# Antibody Fv design against a bacterial nucleotidyltransferase domain

The target was a bacterial polymerase beta nucleotidyltransferase domain-containing protein. The site combined its N-terminal segment with neighbouring helices, loops and strands.

Target sequence: MQNINLLPFSDDVVKKLDNLVSVIRSSVTDCCKIVLFGSYARAEYKASSDFDILVLTETVVPREIRGELYSFFEENNSDLVFYTTEAFNDSQALLVRRIKKEGVLLWKG

Starting Fv: VH: EVQLVESGGGLVKPGGSLKLSCAASGFEEGNYVDSWVRQTPEKRLEWVAMIDSGGTYIYYPDSVKGRFTISRDNAKNTLYLQMSSLRSEDTAMYYCARGELLNPDSYWGQGTLVTVSA VL: DIQMTQSPASQSASLGESVTITCLASQTISSALAWYQQKPGKSPQLLIYAASSLMDGVPSRFSGSGSGTKFSFKISSLQAEDFVSYYCQQYYRGSMTFGGGTKLEIK

Computed backbone of the complex, before any changes:
Amino acid sequence: MQNINLLPFSDDVVKKLDNLVSVIRSSVTDCCKIVLFGSYARAEYKASSDFDILVLTETVVPREIRGELYSFFEENNSDLVFYTTEAFNDSQALLVRRIKKEGVLLWKG
Amino acid sequence: EVQLVESGGGLVKPGGSLKLSCAASGFEEGNYVDSWVRQTPEKRLEWVAMIDSGGTYIYYPDSVKGRFTISRDNAKNTLYLQMSSLRSEDTAMYYCARGELLNPDSYWGQGTLVTVSA
Amino acid sequence: DIQMTQSPASQSASLGESVTITCLASQTISSALAWYQQKPGKSPQLLIYAASSLMDGVPSRFSGSGSGTKFSFKISSLQAEDFVSYYCQQYYRGSMTFGGGTKLEIK
């Protein structure tokens, strides 16, 4: 994860994020980008804070794969959001505008 | 084509202030890490400020902390460096630089010269 | 702060030879290391990131290796345009430190 090295996260945080990214990549074959947002991206996190992760893909991620990843992330106190790149770029949703402003790229295919 | 263009350099006396600007053009919308890097007359490269795309993570080395302030105006695609309490050792060519996705500073401007002399 | 010790400070070589430049980090930086080329009167140009990944358009005669604290940069089959300056840079966890540079001169 090259861009995260430009930010001053502890080794423990980087290790946790690397594990989450690895699980996404192993399950989602057409993943384009994985983006951190929320309190970690804003530098407002505490020890108890969840990771908020966006997965951008070329095509819609199948429901079964999304369900498995949601369950894994819930067990790891983390949240997932999926968008295709096209839907993300075209969206006017408040969440999407927030992510475009604050997001930190973790991985790109 | 992408471009970074620095401006605002010049001659200033010790203790003075100067504000540098860096205009970015041609870049896609994205999450960049922007920095100011200076090259001394001895050809040493020294990072002096870094700011993330959201303006949340801002860092300085000890040599300039408290004297330099990096900022950005995303609406104008412009990066700034406010320098104060300038010293002779701050004399350098000042580059703005942008880290693209997965890369450290892969785009550099041509630099603006700052000379601090009595 | 993470200190980068780059050696040698200068190196003479002939066309067609190979050279190796090293950088030592004062603590582990994993693979967060870049190599830059700087031609006289120009800004630095990124050649290699993540210790060993070549930027697009960089000739394959350039290569990098290493992780942790010790890193190497090699130019094989030196061309006339390669006799310029080179810098390593660490970019580990919100800091950036450059090595002192290596000036490569033609014999």

All structures and binding outcomes here were predicted, not measured. Numbering is sequential along each chain; binder residues are marked VH or VL, and unmarked residues are the target's. Each mutant was compared with the parent sequence, meaning the best design at that point.

## 1. VH T56L + VH Y59W

For the binder carrying VH T56L + VH Y59W, predicted association was disfavored relative to the parent sequence. In CDR-H2, VH T56 had rested against R42 and A43, and VH Y59 against P8. The larger side chains may have crowded these surfaces, but the mutant could not be placed reliably.

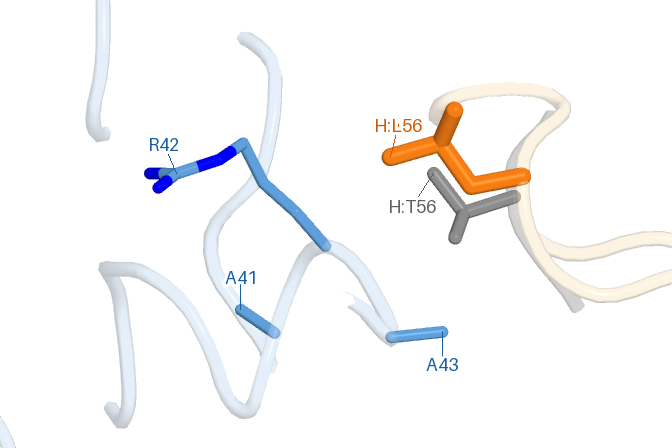
VH T56L overlaid on the parent pose near A41, R42 and A43, with the old side chain gray, the new one orange and target residues blue. Dashes in these pictures mark polar contacts in a single prediction; some don't hold up in repeat predictions, and the text doesn't count them.

## 2. VH Y57E + VH Y59W

In simulations, VH Y57E + VH Y59W was predicted to bind far less favorably than the parent sequence. VH Y57 had covered L7, P8, F9 and A43 and hydrogen-bonded to the Y40 backbone. No dependable pose emerged. Glutamate probably suited this nonpolar patch poorly, although the tryptophan beside P8 may also have contributed.

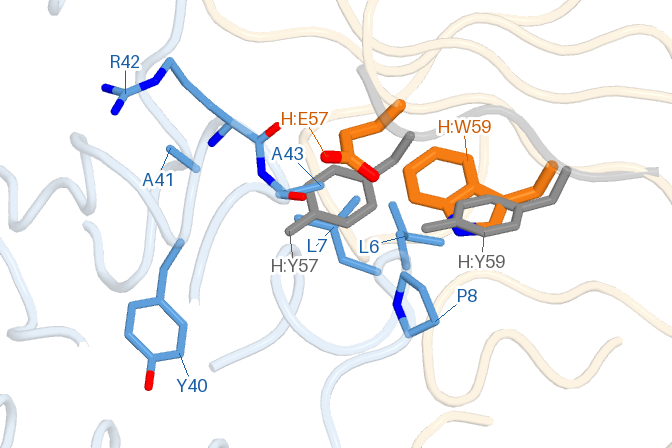
VH Y57E + VH Y59W overlaid on the parent pose near L7, P8, Y40 and A43.

## 3. VH S106Q

VH S106Q left the predicted hold on the target looser than the parent's. This CDR-H3 serine had no lasting contact and the mutant's pose was uncertain, so contacts did not explain the loss.

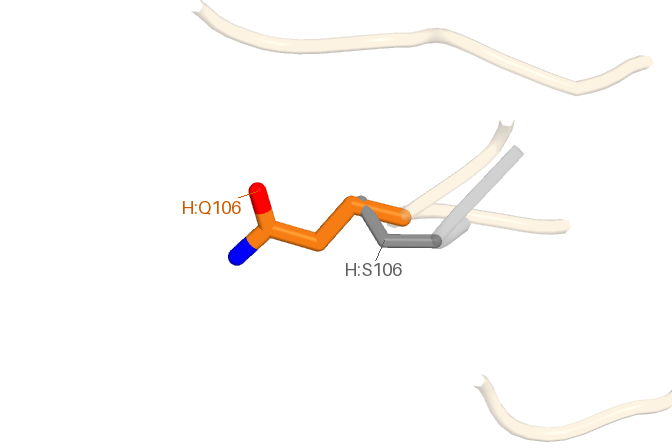
VH S106Q, with no target residue close enough to draw.

## 4. VL G94Y

The modelled interaction of VL G94Y gained strength over the parent sequence. In CDR-L3, the glycine had made backbone hydrogen bonds with N5 and L6. Tyrosine kept the L6 bond and lay against L6, L7 and P8.

The pose also shifted: VH E29 formed a salt bridge with K101, while VH T56 left R42 and VH Y57 left L7 and F9. The gain could have reflected this rearrangement as much as the ring's packing. The mutant became the parent sequence.

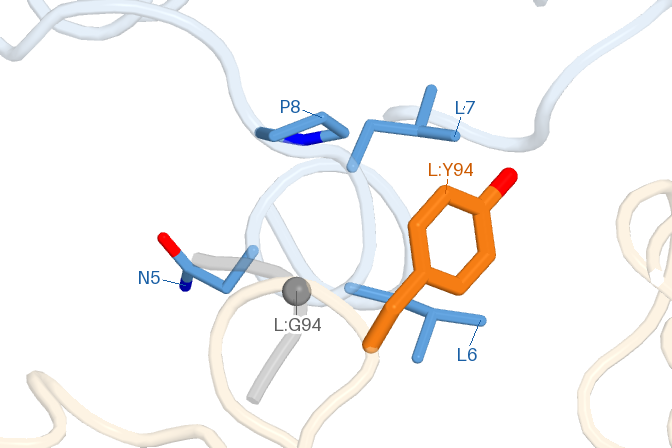
VL G94Y beside N5, L6, L7 and P8.

## 5. VH G30Y + VH L101R

With VH G30Y + VH L101R, computed association was strongly disfavored relative to the parent sequence. VH G30 in CDR-H1 had only grazed K100 and K101. VH L101 in CDR-H3 had packed against V104, its backbone bonding to N3 and L105. Placing a charge in that nonpolar setting was a plausible cost, but the pose was unresolved and neither change was tested alone.

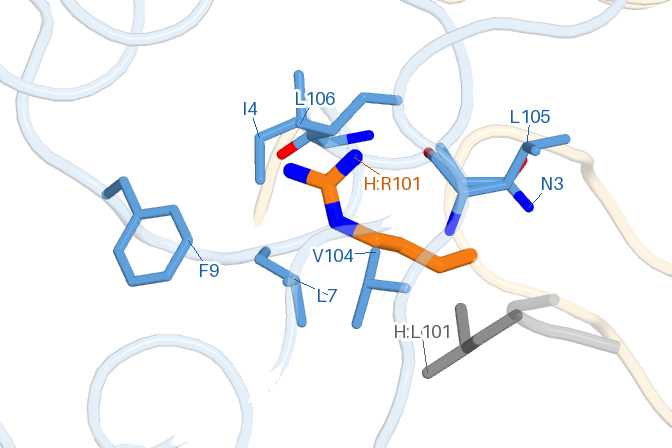
VH L101R overlaid on the parent pose near N3, L7, V104 and L105.

## 6. VH G30N + VL Y94G

VH G30N + VL Y94G was predicted to bind much less favorably than the parent sequence. Restoring glycine at VL 94 removed the ring from L6, L7 and P8, while asparagine added bulk near K100 and K101. Either could have mattered, and no trustworthy pose was available to distinguish them.

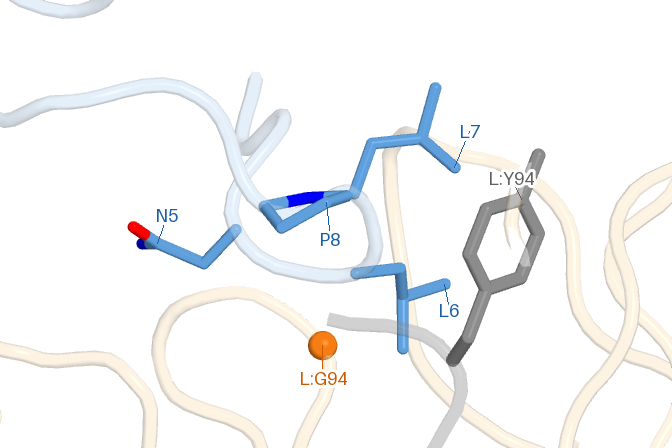
VL Y94G beside N5, L6, L7 and P8.

## 7. VH L102A + VH N103T

VH L102A + VH N103T left the expected hold far looser than the parent's. VH L102 had packed against V35 and G103, and VH N103 had hydrogen-bonded to K33 and, through its backbone, N3. The shorter replacements may have fallen short of V35 and K33, though the mutant's placement was uncertain.

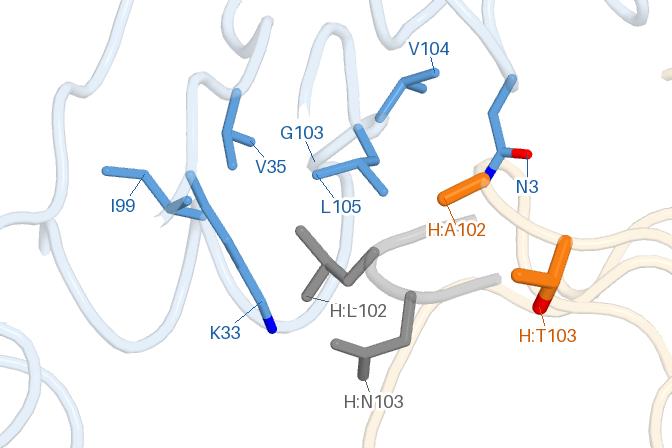
VH L102A + VH N103T overlaid on the parent pose near N3, K33, V35 and G103.

## 8. VH S106Q

Made this time alongside VL Y94, VH S106Q lost much of the parent's predicted binding strength. Again the serine had no persistent contact and the mutant no reliable pose, leaving the cause unclear.

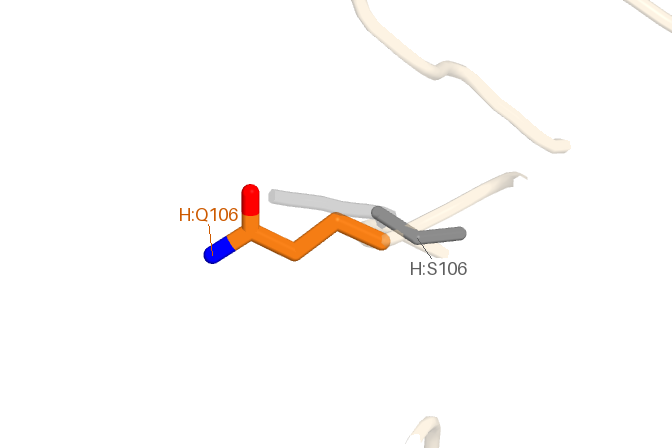
VH S106Q overlaid on the parent pose, with no target residue within drawing distance.

## 9. VH G99N + VL S31D

For VH G99N + VL S31D, predicted association was favored over the parent sequence. VH N99 brushed L6, where glycine had made no steady contact, and VL D31 only skimmed N5, as the serine had.

Elsewhere, VH Y57 and VH L101 gained packing on L7, and VH N31 traded its hydrogen bond to G103 for a backbone bond with K101. The benefit therefore seemed indirect. Both changes were carried forward.

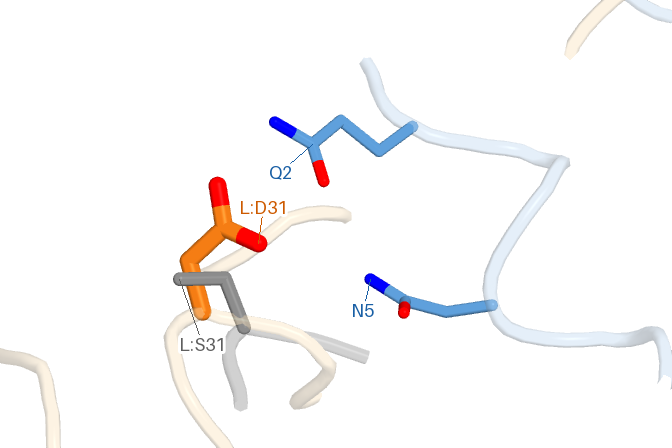
VL S31D near Q2 and N5.

## 10. VH G54T + VH S106Q + VL Y91F + VL Y94G

In simulations of the complex, VH G54T + VH S106Q + VL Y91F + VL Y94G was predicted to bind more favorably than the parent sequence. VH T54 added a light touch on R42 and A43, and VH N99 settled against L6. VL F91 packed on N5 and L6 as tyrosine had, suggesting the hydroxyl was dispensable. VL G94 gave up packing on P8 but kept the backbone bond with N5, and VH Q106 made no steady contact.

All four were kept, with none individually credited. Two had appeared in earlier losses, so their effects apparently depended on the surrounding sequence.

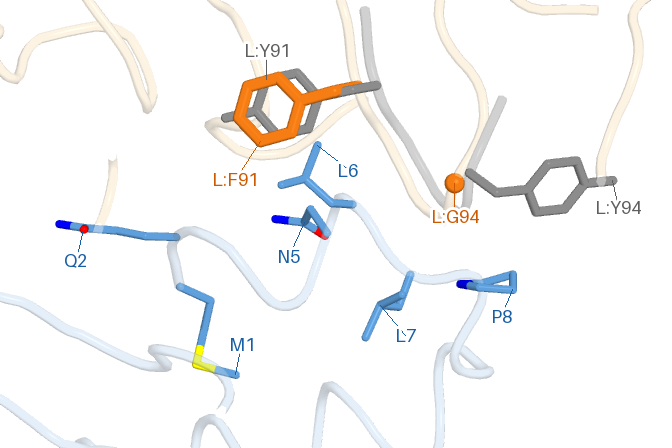
VL Y91F + VL Y94G beside N5, L6, L7 and P8.

## 11. VH Y57R + VH L101F

VH Y57R + VH L101F left the modelled hold much looser than the parent's. VH R57 still reached L7 and A43 and bonded to the A41 backbone, but lost P8. VH F101 retained the leucine's contacts and added packing on N3, while VH N31 lost its backbone bond with K101. As with glutamate, a charged side chain seemed a poor substitute for the VH 57 ring, although the phenylalanine could have shared the blame.

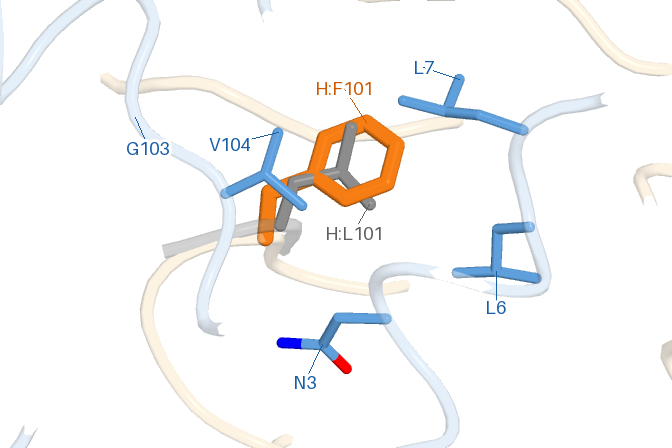
VH L101F among N3, L6, L7, G103 and V104.

## 12. VL Y49I + VL M96L

The computed interaction of VL Y49I + VL M96L gained strength over the parent sequence. Framework residue VL 49 went from packing on Q2 to grazing N3, and VL 96 remained marginal to L6. In CDR-L3, VL R93 gained packing on P8 and lost a hydrogen bond to N5, and the VL G94 backbone bond moved from N5 to L6. This reseating of the loop may have explained the gain. Both changes were retained.

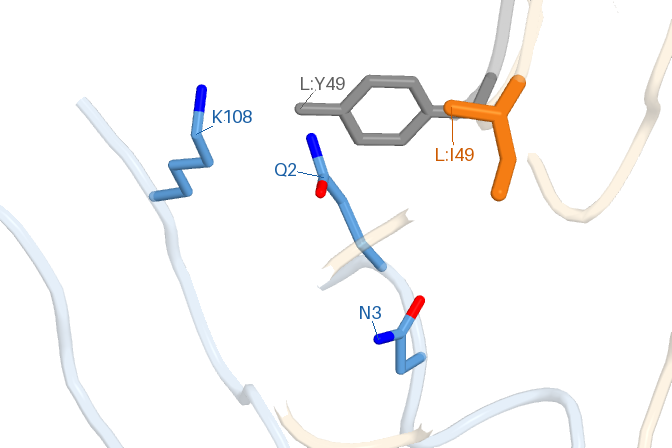
VL Y49I near Q2, N3 and K108.

## 13. VH N31P + VH I58T

With VH N31P + VH I58T, predicted association was heavily disfavored relative to the parent sequence. VH N31 had hydrogen-bonded to the backbones of K101 and E102. Proline, which lacks both a backbone NH and a polar side chain, only packed against them, a likely cost. VH 58 had no steady contact in either form, but VH Y59 and VL R93 both lost P8.

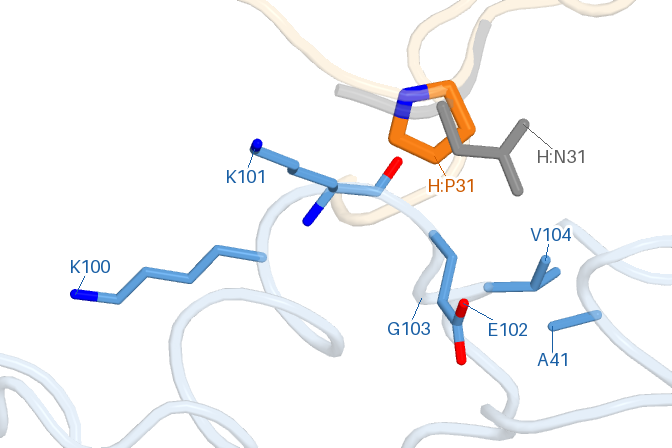
VH N31P beside K101, E102 and G103.

## 14. VH G30N + VH Y59A

VH G30N + VH Y59A was predicted to bind less favorably than the parent sequence. VH N30 stayed at the fringe of K100 and K101, like the glycine. VH A59 no longer reached P8, VL R93 also left it, and VH P104 lost K108. Aromatic rings stack well on proline, so uncovering P8 was a plausible cause.

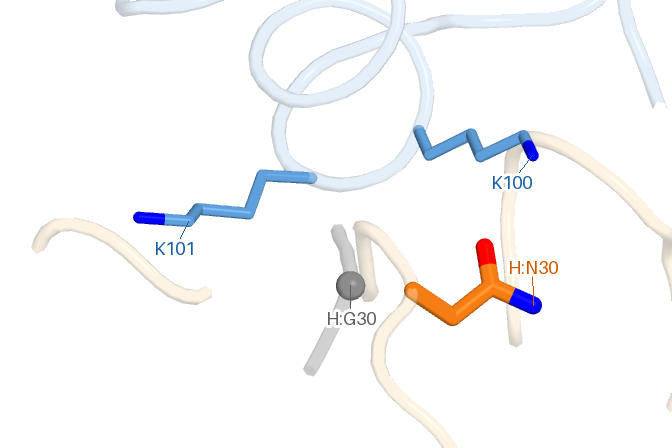
VH G30N near K100 and K101.

## 15. VH E29W + VH N31Y

VH E29W + VH N31Y left the predicted hold far looser than the parent's. Tryptophan still packed on K101 but could not form the salt bridge. Tyrosine kept the backbone bond with K101 and added packing on V104, but lost the hydrogen bond to E102. The extra nonpolar contact apparently did not repay the lost polar ones.

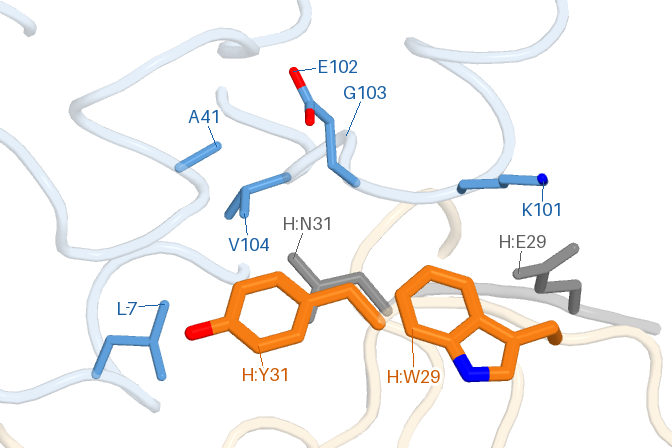
VH E29W + VH N31Y near K101, E102 and V104.

## 16. VH E29H + VH D52L

The modelled interaction of VH E29H + VH D52L lost a great deal of strength against the parent sequence. Histidine gave up the K101 salt bridge and merely brushed K100. VH L52 packed on L7, which aspartate had scarcely reached, but VH T56, VH Y57 and VH Y59 lost A43, L7 and P8 respectively. The missing charge pair and the disturbed CDR-H2 could both have contributed.

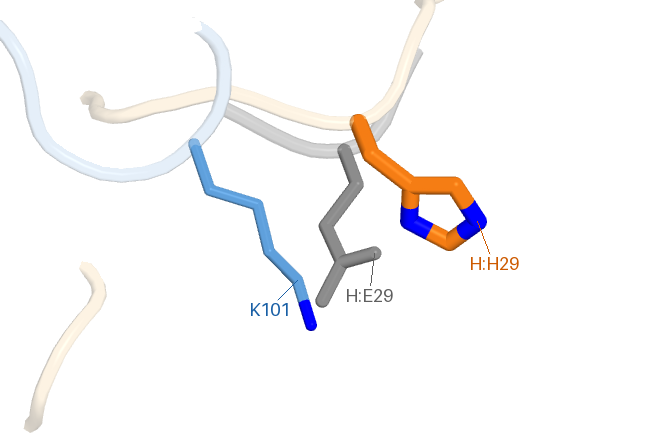
VH E29H near K101.

## Final design and what the predictions favored

Mutant 12 was the best overall, with a confidently modelled interface and far better predicted binding than the start. It carried VH G54T + VH G99N + VH S106Q + VL S31D + VL Y49I + VL Y91F + VL M96L.

Final Fv: VH: EVQLVESGGGLVKPGGSLKLSCAASGFEEGNYVDSWVRQTPEKRLEWVAMIDSTGTYIYYPDSVKGRFTISRDNAKNTLYLQMSSLRSEDTAMYYCARNELLNPDQYWGQGTLVTVSA VL: DIQMTQSPASQSASLGESVTITCLASQTISDALAWYQQKPGKSPQLLIIAASSLMDGVPSRFSGSGSGTKFSFKISSLQAEDFVSYYCQQFYRGSLTFGGGTKLEIK

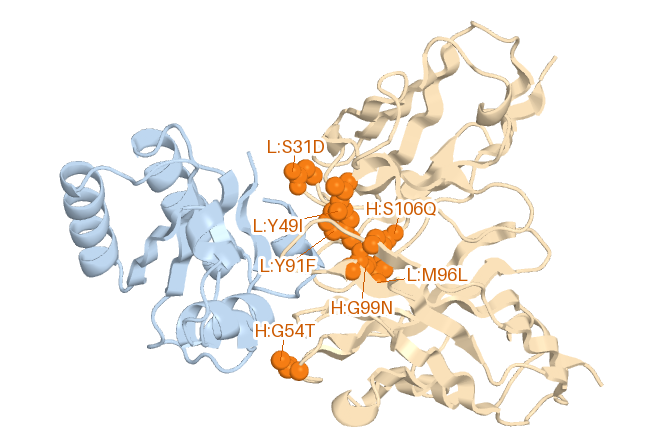
The final complex, with the target pale blue, the binder pale orange and side chains differing from the start as orange spheres.

The predictions favored nonpolar cover for the N5–P8 segment: tyrosines at VH 57 and VH 59, leucine at VH 101 and an aromatic ring at VL 91. Polar contacts framed this patch, with VH E29 pairing with K101, VL R93 with D11, VH N31 bonding to K101 and E102, and VH N103 to K33. VH L102 covered V35, while the CDR-H3 and CDR-L3 backbones bonded to N3, N5, L6 and L105.

They disfavored charge at VH 57, charge or an aromatic ring at VH 101, shortening VH 102 and VH 103, and replacing VH E29, VH N31 or VH Y59, though all this evidence came from paired changes. Most predicted gains came from changes at the rim that left these core side chains intact.